The starting design is a nanobody against a shikimate kinase from Bacillaceae. It sits with all three CDR loops gathered around the end of one target helix and the loop that follows.

Target sequence: MGIVYLIGFMGSGKSTVGKKLGNVLQLPHVDMDSFIEEQTLRSISTIFSEMGENTFRNYESDVLKKIEHGVVSTGGGIVERRENIEWMKAKGTVIYLRTTFSEITNRLHNDSLRPLWKKSVSERRQLFEHRCDLYESFADYVVDTDNKGTKEIAEEIDRLLNNYI

Starting design: QVQLQESGGGLVQAGGSLRLSCAASGRTSIISVIGWFRQAPGKEREFVTAIATILGPTNYADSVKGRFTISRDNAKNTAYLQMNSLKPEDTAVYYCAGLVRGDYRREESYSYWGQGTQVTVSS

The predicted pose of the binder on its target:
Amino acid sequence: MGIVYLIGFMGSGKSTVGKKLGNVLQLPHVDMDSFIEEQTLRSISTIFSEMGENTFRNYESDVLKKIEHGVVSTGGGIVERRENIEWMKAKGTVIYLRTTFSEITNRLHNDSLRPLWKKSVSERRQLFEHRCDLYESFADYVVDTDNKGTKEIAEEIDRLLNNYI
Amino acid sequence: QVQLQESGGGLVQAGGSLRLSCAASGRTSIISVIGWFRQAPGKEREFVTAIATILGPTNYADSVKGRFTISRDNAKNTAYLQMNSLKPEDTAVYYCAGLVRGDYRREESYSYWGQGTQVTVSS
């Protein structure tokens, strides 16, 4: 049984889709951000502010390598390191949950907990465009999420995985 | 389906040392954090220290920093609490606990508990 990695920008629904997809595929679901918090004994916000982003990326890469099967909901920045991309492509199937910037903006309108979303609108758009280029470049499959429910997206992913015998 | 068993408690004079052990058996791979809590007579149970089982970071309550050290032997599925420079205020029943998911500082988050071991520090 292999690994299914969900990649995509913050607010794309990776965690909720991942949980539903785990149920559909009868596989365990791992949310990497939650796992990092448990294994560092710190919130992600605290890691960024007290230890820096590079330390968070080190933890992220370490945790990624410890996950051996299931549906894995990754953080939006997992693609910032080439080693993470190479690991995911070697170990499993990478699904990009593609969400438009306007929909991300609507979903995150009042979100104050995400360090990288606290930037200006211009900085947020630049981050979005940079990361979307990376997601598109490395994903095995792309699933558009705008105007779709979590269940519908999970079932679309299931059909994609089964159609490639 | 996890069992935890503490050992190593006892009577010690102030300034002395003890080492507690927490042996885990059963489906131990589901435990993400091992914590130690303590309850003094007439007081609420309080957080002492924790260790993350995969990445290894530790955390300590302020009252024990610099005196207590938590460690783990993965081959034996055993966590240790080395208690140095003991004070009468450290007198309590010490509990080992296993966390599957949640906030490691909150006792309510822990799914598995040992029976407790008495530590008594005499002046």
């Amino acid at each position: 049984m292999g690994i299914v990695y969900l990649i995509g920008f913050m607010g794309s629904g990776k965690s909720t889709v991942g949980k539903k997809l785990g149920n559909v595929l009868q596989l365990p679901h791992v949310d990497m951000d939650s796992f990092i918090e448990e294994q560092t004994l710190r919130s992600i916000s605290t890691i960024f502010s007290e230890m820096g982003e590079n330390t968070f990326r080190n933890y992220e890469s370490d945790v990624l390598k410890k996950i051996e099967h299931g549906v894995v909901s990754t953080g939006g920045g997992i693609v910032e390191r080439r080693e993470n991309i190479e690991w995911m492509k070697a170990k499993g199937t990478v699904i990009y949950l593609r969400t438009t910037f306007s929909e991300i903006t609507n979903r995150l309108h009042n979100d104050s907990l995400r360090p990288l979303w606290k930037k200006s609108v211009s900085e947020r758009r630049q981050l979005f465009e940079h990361r979307c280029d990376l997601y598109e470049s490395f994903a095995d499959y792309v699933v558009d999420t705008d105007n779709k429910g979590t269940k519908e997206i999970a079932e679309e992913i299931d059909r994609l995985l089964n159609n490639y015998i | 389906q996890v069992q935890l068993q503490e050992s190593g408690g006892g009577l010690v004079q102030a300034g002395g040392s003890l080492r507690l052990s927490c042996a885990a058996s059963g489906r131990t791979s589901i435990i993400s954090v091992i914590g130690w809590f303590r309850q003094a007579p007439g007081k609420e149970r309080e957080f002492v220290t924790a260790i993350a089982t995969i990445l290894g970071p530790t955390n300590y309550a302020d009252s024990v920093k610099g005196r207590f050290t938590i460690s783990r032997d993965n081959a034996k599925n055993t966590a240790y609490l080395q208690m140095n420079s003991l004070k009468p205020e450290d007198t309590a029943v010490y509990y080992c606990a296993g966390l599957v998911r949640g906030d490691y500082r909150r006792e309510e988050s822990y799914s598995y508990w040992g029976q407790g071991t008495q530590v008594t520090v005499s002046s």

Residues are numbered sequentially along each chain, not by an antibody scheme. All structures are computed, and every change in binding reflects a model's assessment of the interface, not a measurement.

The target's Gln39 is central, hydrogen-bonding to the backbone of binder residues Ser32, Ile54 and Leu55. The binder's Val33, Ala52 and Tyr104 pack around target Leu41, and its Arg101 forms a salt bridge with target Glu38. Each design below edits the current lead, initially this starting design.

P57S replaces a CDR2 proline that rests on the target's Gln39 and Thr40. When you put it into the binder, predicted affinity rises sharply, and this design becomes the current lead. Ser57 hydrogen-bonds to the backbone of Gln39 and packs against target Thr40 and Leu41. The new bond may help, but so may simply removing proline's rigid ring.

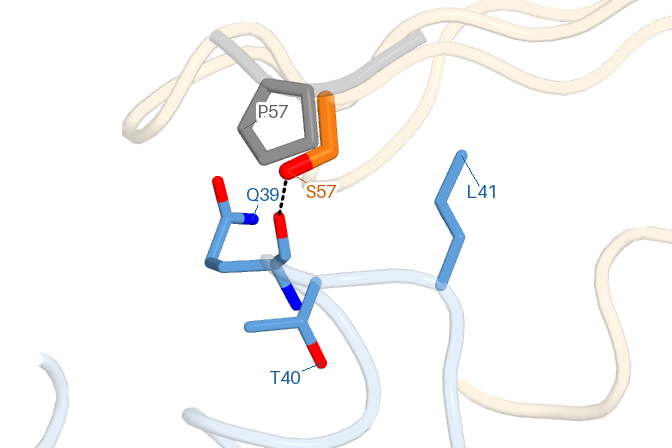
P57S beside target Gln39, Thr40 and Leu41, with the old side chain gray, the new one orange and target residues blue. Dashes in these pictures mark polar contacts in a single prediction; the discussion ignores those that don't recur across predictions.

R101G removes a CDR3 side chain that, in the current lead, only grazes the target's Ser34 and Glu38. Predicted affinity stays about the same, and the edit is not kept. Gly101 hardly reaches Glu38, suggesting that little is lost because the arginine contributes little here.

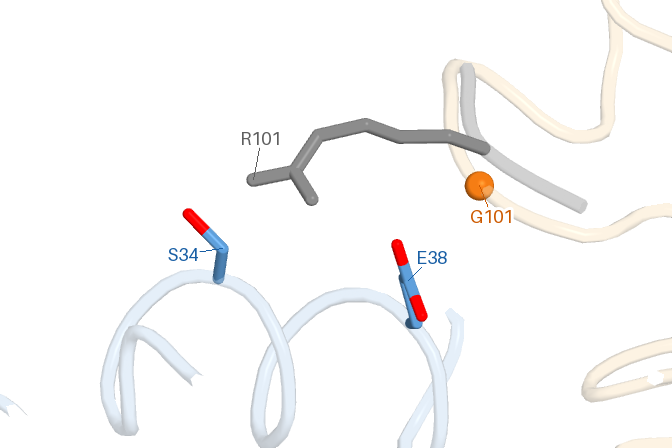
R101G near target Ser34 and Glu38.

S57A/Y104F removes two hydroxyls, from residues that hydrogen-bond to the target backbone at Gln39 and Leu41 respectively. For modelled binding, the pair is neutral, and the lead stands. Both bonds disappear, but Ala57 still touches target Thr40, Phe104 still packs on Leu41, and the binder's Asn59 picks up a bond to the Leu41 backbone. Neither hydroxyl seems essential, though Asn59 may be compensating.

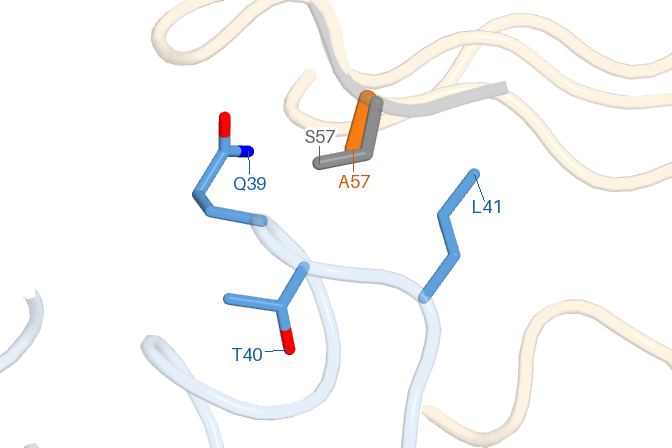
S57A with target Gln39, Thr40 and Leu41.

L55P changes the CDR2 leucine that lies against target Gln39 and bonds to it through the backbone. In models of the complex, this variant binds less favorably than the current lead and is dropped. Pro55 makes no lasting contact, and the binder's Ser32 and Ile54 also lose their backbone bonds to Gln39, despite some new packing by Ile54 and Arg101. Proline has no backbone NH and restricts the loop's shape, which probably upsets the arrangement around Gln39.

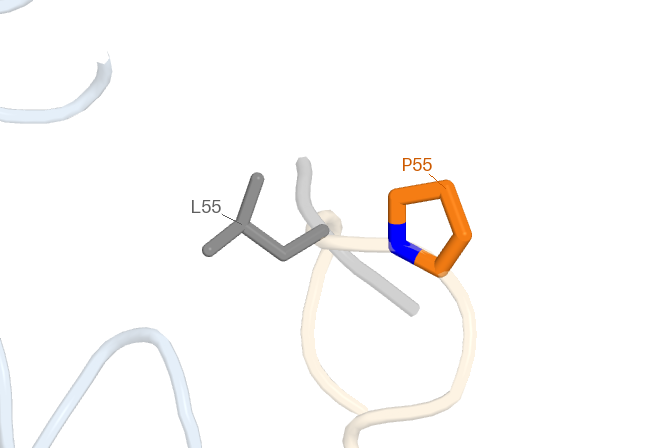
L55P, with the old binder laid onto the new pose and no target residue close enough to draw.

V33D puts a carboxylate in place of the CDR1 valine that packs on target Leu41. With it in the binder, predicted affinity falls steeply, and the edit is discarded. The model no longer places the binder with confidence. The likely cause is the cost of burying a charge against leucine, perhaps compounded by the target's nearby Glu38.

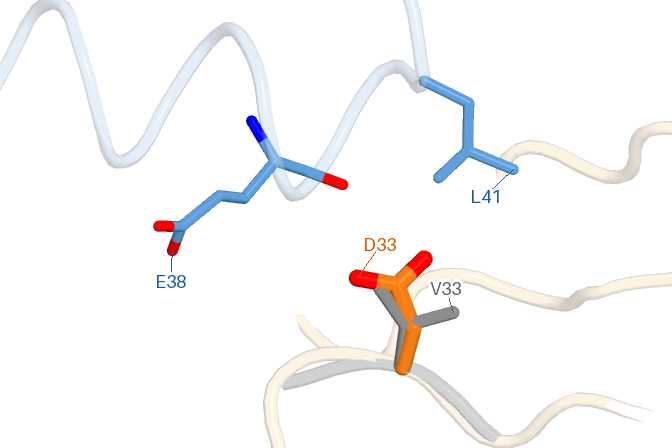
V33D laid onto the earlier design's pose, with target Glu38 and Leu41.

I54L/Y104R edits two loops. Ile54 touches target Gln39 and Lys66 and bonds to Gln39 through its backbone, while Tyr104 packs on target Leu41 and bonds to its backbone. Predicted affinity goes far down, and neither edit is kept. No reliable pose emerges. Leucine's different branching could disturb CDR2, or arginine's charge could be unwelcome beside Leu41; this design cannot separate the two.

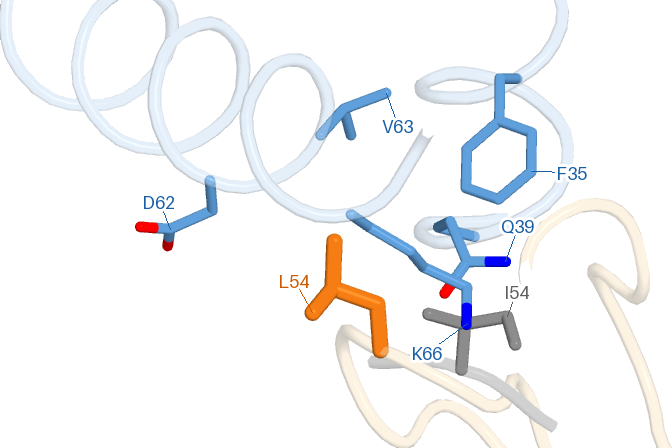
I54L among target Phe35, Gln39, Asp62, Val63 and Lys66.

L55F/R105L exchanges the leucine on target Gln39 for an aromatic residue and replaces a CDR3 arginine that has no steady target contact. As far as predicted binding goes, the pair is beneficial, and both edits enter the current lead. Phe55 keeps the backbone bond to Gln39 and packs against the target's Phe35, Gln39, Thr40, Tyr59 and Val63, a largely hydrophobic patch between two helices. Leu105 stays off the target. The ring is therefore the likelier source of the gain, although neither edit is tested alone.

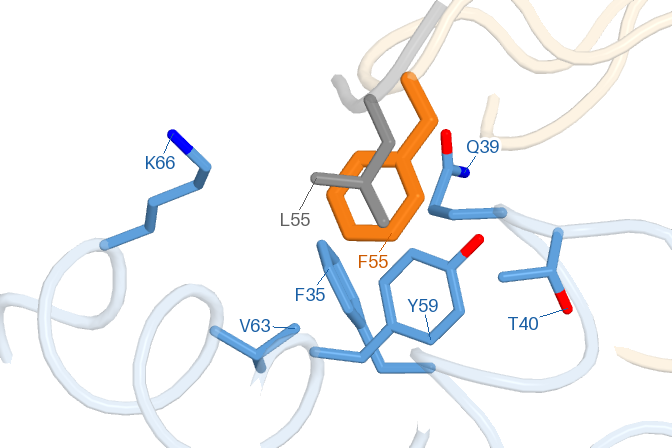
L55F with target Phe35, Gln39, Thr40, Tyr59, Val63 and Lys66.

F55H/Y104W swaps the ring on that patch, along with the tyrosine that contacts target Leu41. The modelled variant binds far less favorably than the current lead and is set aside. Its placement is too uncertain to read contacts from. Histidine may be too polar for the patch, tryptophan may be too large beside Leu41, or both.

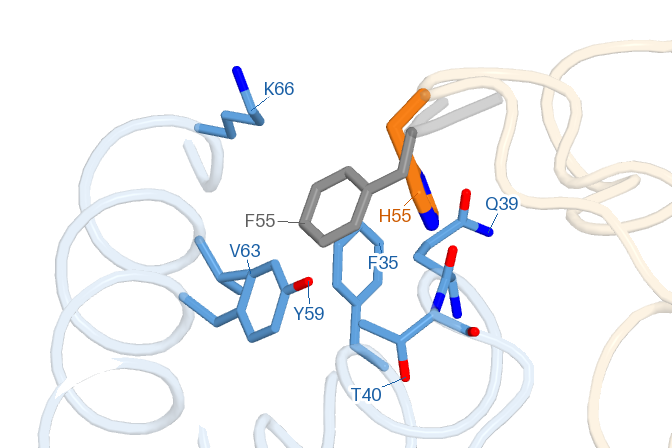
F55H laid onto the earlier design's pose, with target Phe35, Gln39, Thr40, Tyr59, Val63 and Lys66.

A52T enlarges a CDR2 alanine tucked against the target's Gln39 and Leu41. When it goes into the binder, predicted affinity falls, so Ala52 stays. Thr52 keeps that packing and adds hydrogen bonds to the side chain and backbone of Gln39. However, the binder's Val33 loses its contact with Leu41, and Tyr104 loses its bond to the Leu41 backbone. The branched side chain seems to gain its own bonds at its neighbors' expense.

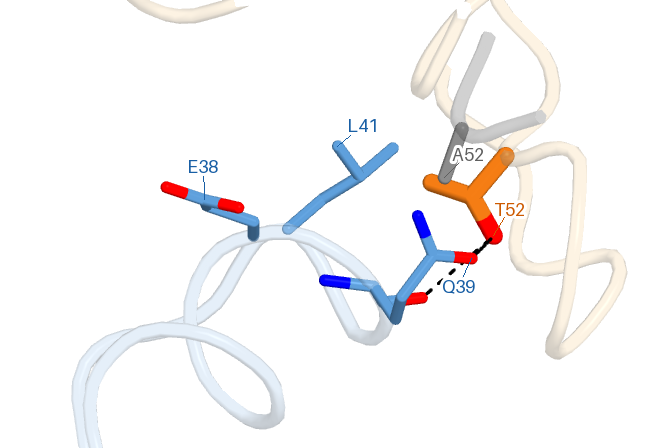
A52T with target Glu38, Gln39 and Leu41.

S32N lengthens the CDR1 residue whose backbone bonds to target Gln39. Predicted affinity is essentially unchanged, and the lead keeps serine. Asn32 preserves that bond and adds one to target Glu38, while the binder's Phe55 gains contact with target Lys66. The added bond may do little more than replace one with water.

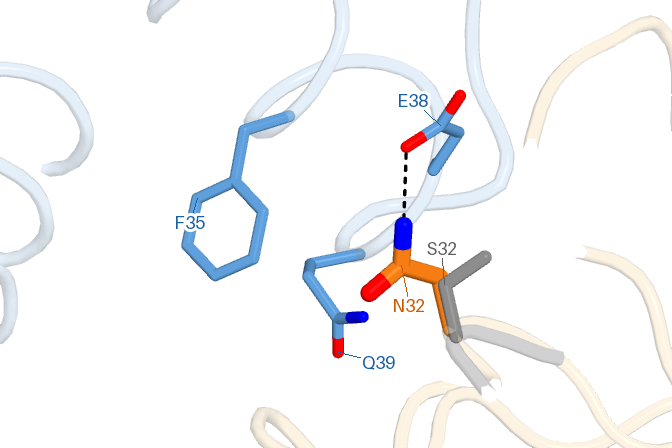
S32N near target Phe35, Glu38 and Gln39.

S57A/R101S changes the serine that bonds to the target's Gln39 backbone and the arginine that, in the current lead, forms a salt bridge with target Glu38. In terms of computed binding, the pair is neutral, and it is not carried forward. Ala57 still packs on target Thr40 and Leu41, Ser101 only brushes Glu38, and Phe55 again reaches target Lys66. The salt bridge appears dispensable. With alanine tolerated at 57 in two designs, the gain from P57S probably owes more to losing proline than to adding a hydroxyl.

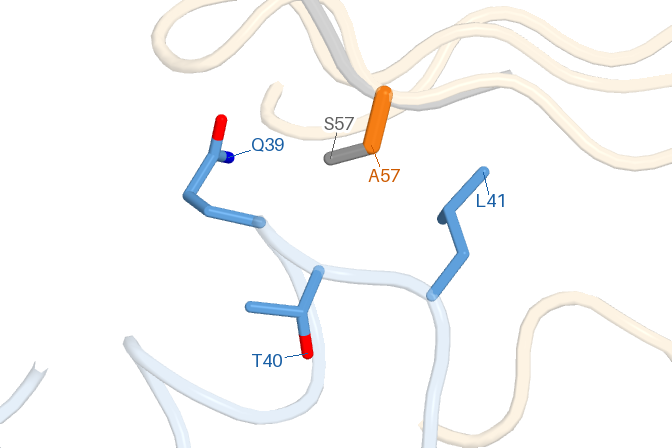
S57A alongside target Gln39, Thr40 and Leu41.

R101Y replaces the same arginine, paired with target Glu38, with an aromatic ring. In the modelled complex, the variant binds less favorably than the current lead and is rejected. Tyr101 scarcely touches Glu38. Losing the salt bridge is an unlikely full explanation, since serine loses it too; a bulky, rigid ring may simply suit this polar edge poorly.

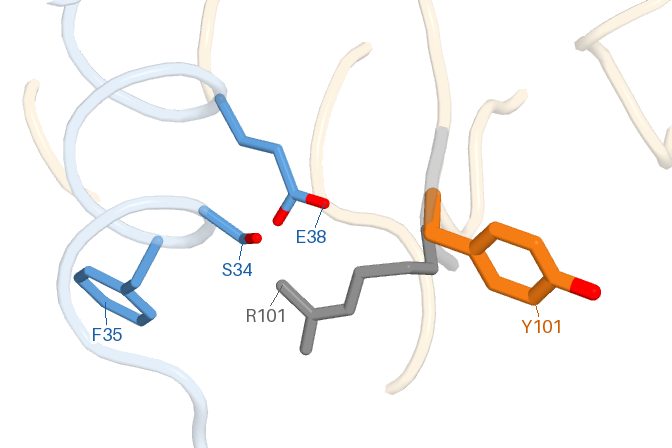
R101Y near target Ser34, Phe35 and Glu38.

R101F puts a ring without a hydroxyl in place of that Glu38-binding arginine. Once it is in the binder, predicted affinity drops sharply, and Arg101 remains. Phe101 has only a glancing contact with Glu38, while Phe55 adds one with target Lys66. A wholly nonpolar ring may be even less suited to the acidic neighbor, but the contacts do not explain the size of the loss.

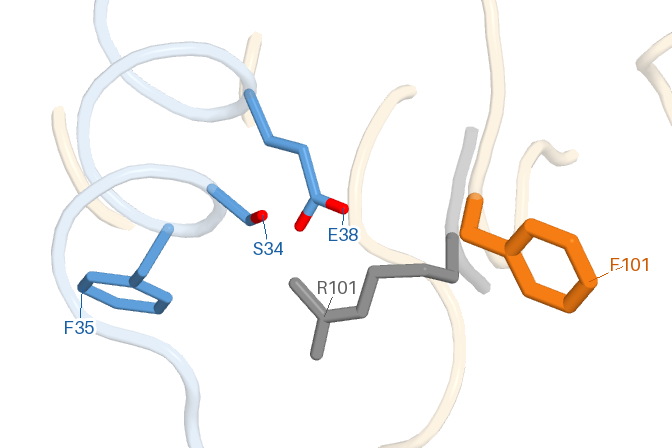
R101F near target Ser34, Phe35 and Glu38.

F55G removes the side chain covering the target's Phe35, Gln39, Thr40, Tyr59 and Val63. Predicted affinity goes down steeply, and the lead is unchanged. The model finds no convincing placement. Glycine leaves the patch bare and loosens the loop, so this single edit supports the view that Phe55 anchors the interface.

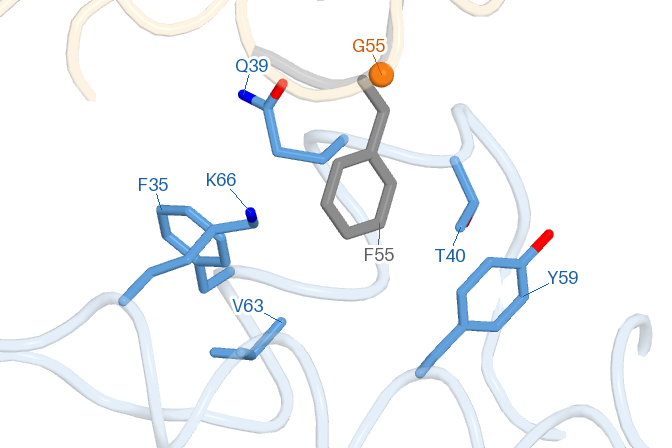
F55G laid onto the earlier design's pose, with target Phe35, Gln39, Thr40, Tyr59, Val63 and Lys66.

Y104G removes the CDR3 ring that packs on target Leu41 and bonds to its backbone. For predicted binding, the edit is beneficial, and it joins the current lead. Gly104 hardly touches Leu41, and Ser57 loses contact with it, but other binder residues engage. Ala50 packs on Leu41, the Thr58 backbone bonds to target Arg42, and Ser32 bonds to target Glu38. Removing the ring plausibly lets the binder settle into a better fit. This is consistent with phenylalanine changing little, and with the losses in the paired designs carrying arginine or tryptophan.

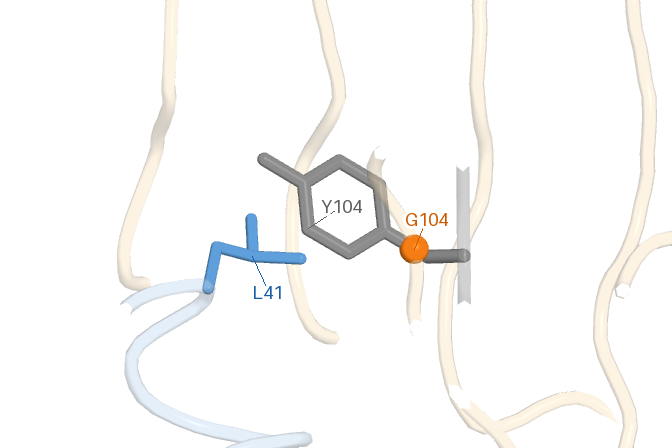
Y104G beside target Leu41.

F55K puts a flexible, charged side chain where phenylalanine meets the target's Phe35, Tyr59 and Val63 patch. Modelled with the target, this variant binds far less favorably than the current lead and is not kept. No dependable pose results. Lysine probably cannot match the ring's packing, and it brings a charge to a mostly nonpolar surface near the target's own Lys66.

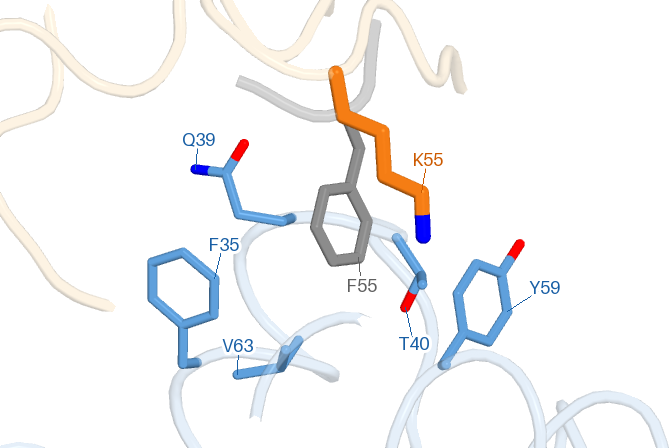
F55K laid onto the earlier design's pose, with target Phe35, Gln39, Thr40, Tyr59 and Val63.

I51Y enlarges a CDR2 residue that only skims target Leu41. When you put it into the binder, predicted affinity holds, and the lead keeps isoleucine. Tyr51 is just as peripheral, but the loop's contacts shift. The binder's Thr53 gains a backbone bond to target Gln39, and Ile54 reaches target Lys66. Phe55 picks up target Asp62 while giving up Phe35 and its own bond to Gln39. These changes appear to cancel.

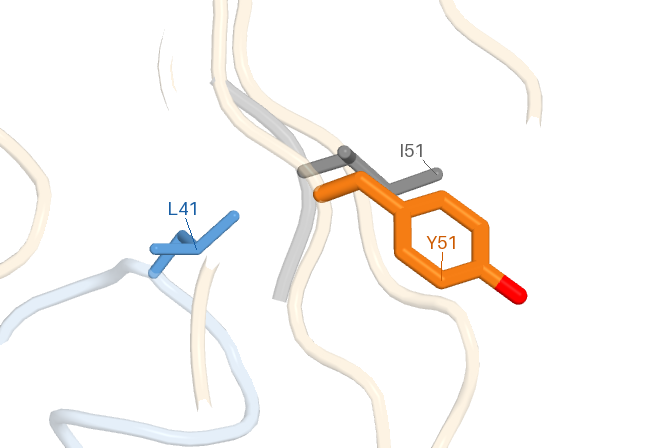
I51Y beside target Leu41.

G102E adds an acidic side chain to a CDR3 glycine whose backbone bonds to target Glu38. Predicted affinity goes down, and the edit is left out. Glu102 has no steady target contact. Although Ser32 gains packing on Glu38, the binder's Ala50, Thr58 and Asn59 lose interactions with target Leu41 and Arg42. Repulsion from Glu38, or the loss of a backbone shape that favors glycine, could explain the shift.

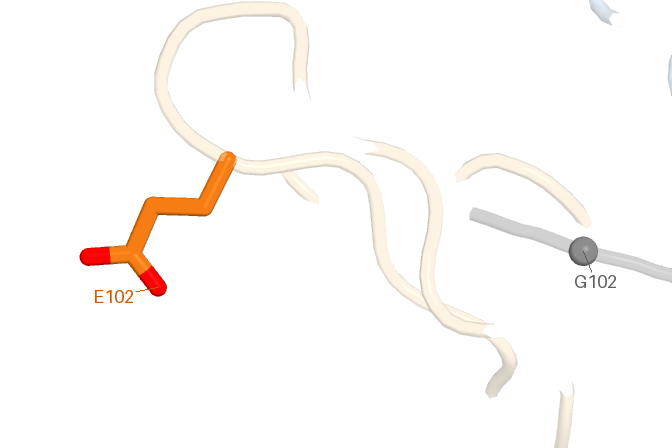
G102E, with the old binder laid onto the new pose and no target residue close enough to draw.

The best design overall carries L55F/P57S/Y104G/R105L. It is predicted to bind far better than the starting design, with a confidently modelled interface.

Final design: QVQLQESGGGLVQAGGSLRLSCAASGRTSIISVIGWFRQAPGKEREFVTAIATIFGSTNYADSVKGRFTISRDNAKNTAYLQMNSLKPEDTAVYYCAGLVRGDGLREESYSYWGQGTQVTVSS

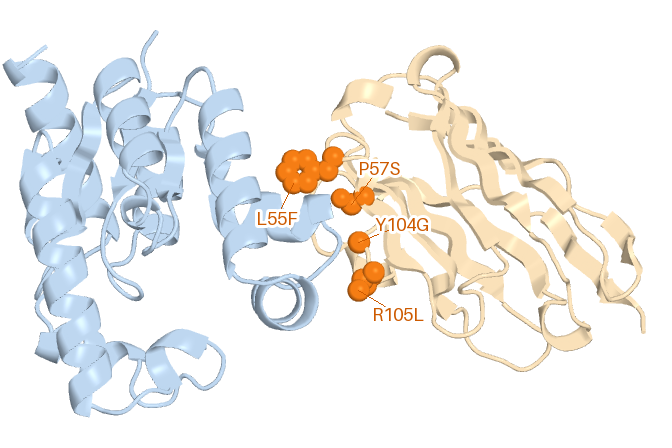
The final complex, with the target pale blue, the binder pale orange and side chains that differ from the start as orange spheres.

The predictions favor a binder that wraps the target's Glu38 to Arg42 stretch and covers the neighboring patch of Phe35, Tyr59 and Val63. That patch is best served by phenylalanine at binder position 55, where proline, glycine and lysine are all disfavored and histidine is suspect. Target Gln39 is held by backbone bonds from binder positions 32, 54 and 55, so the loop shapes there are worth preserving, with Ile54 retained and serine or alanine at 57 instead of proline.

Around target Leu41 and Gln39, the models prefer compact residues: nonpolar Val33, Ala50 and Ala52, with glycine at 104. Thr58 and Asn59 extend the hydrogen bonding along the target loop. Near target Glu38, they favor glycine at 102 and accept arginine or a small residue at 101. Avoid acidic residues at 33 and 102, aromatic rings at 101, and added bulk at 52, even when it brings new hydrogen bonds.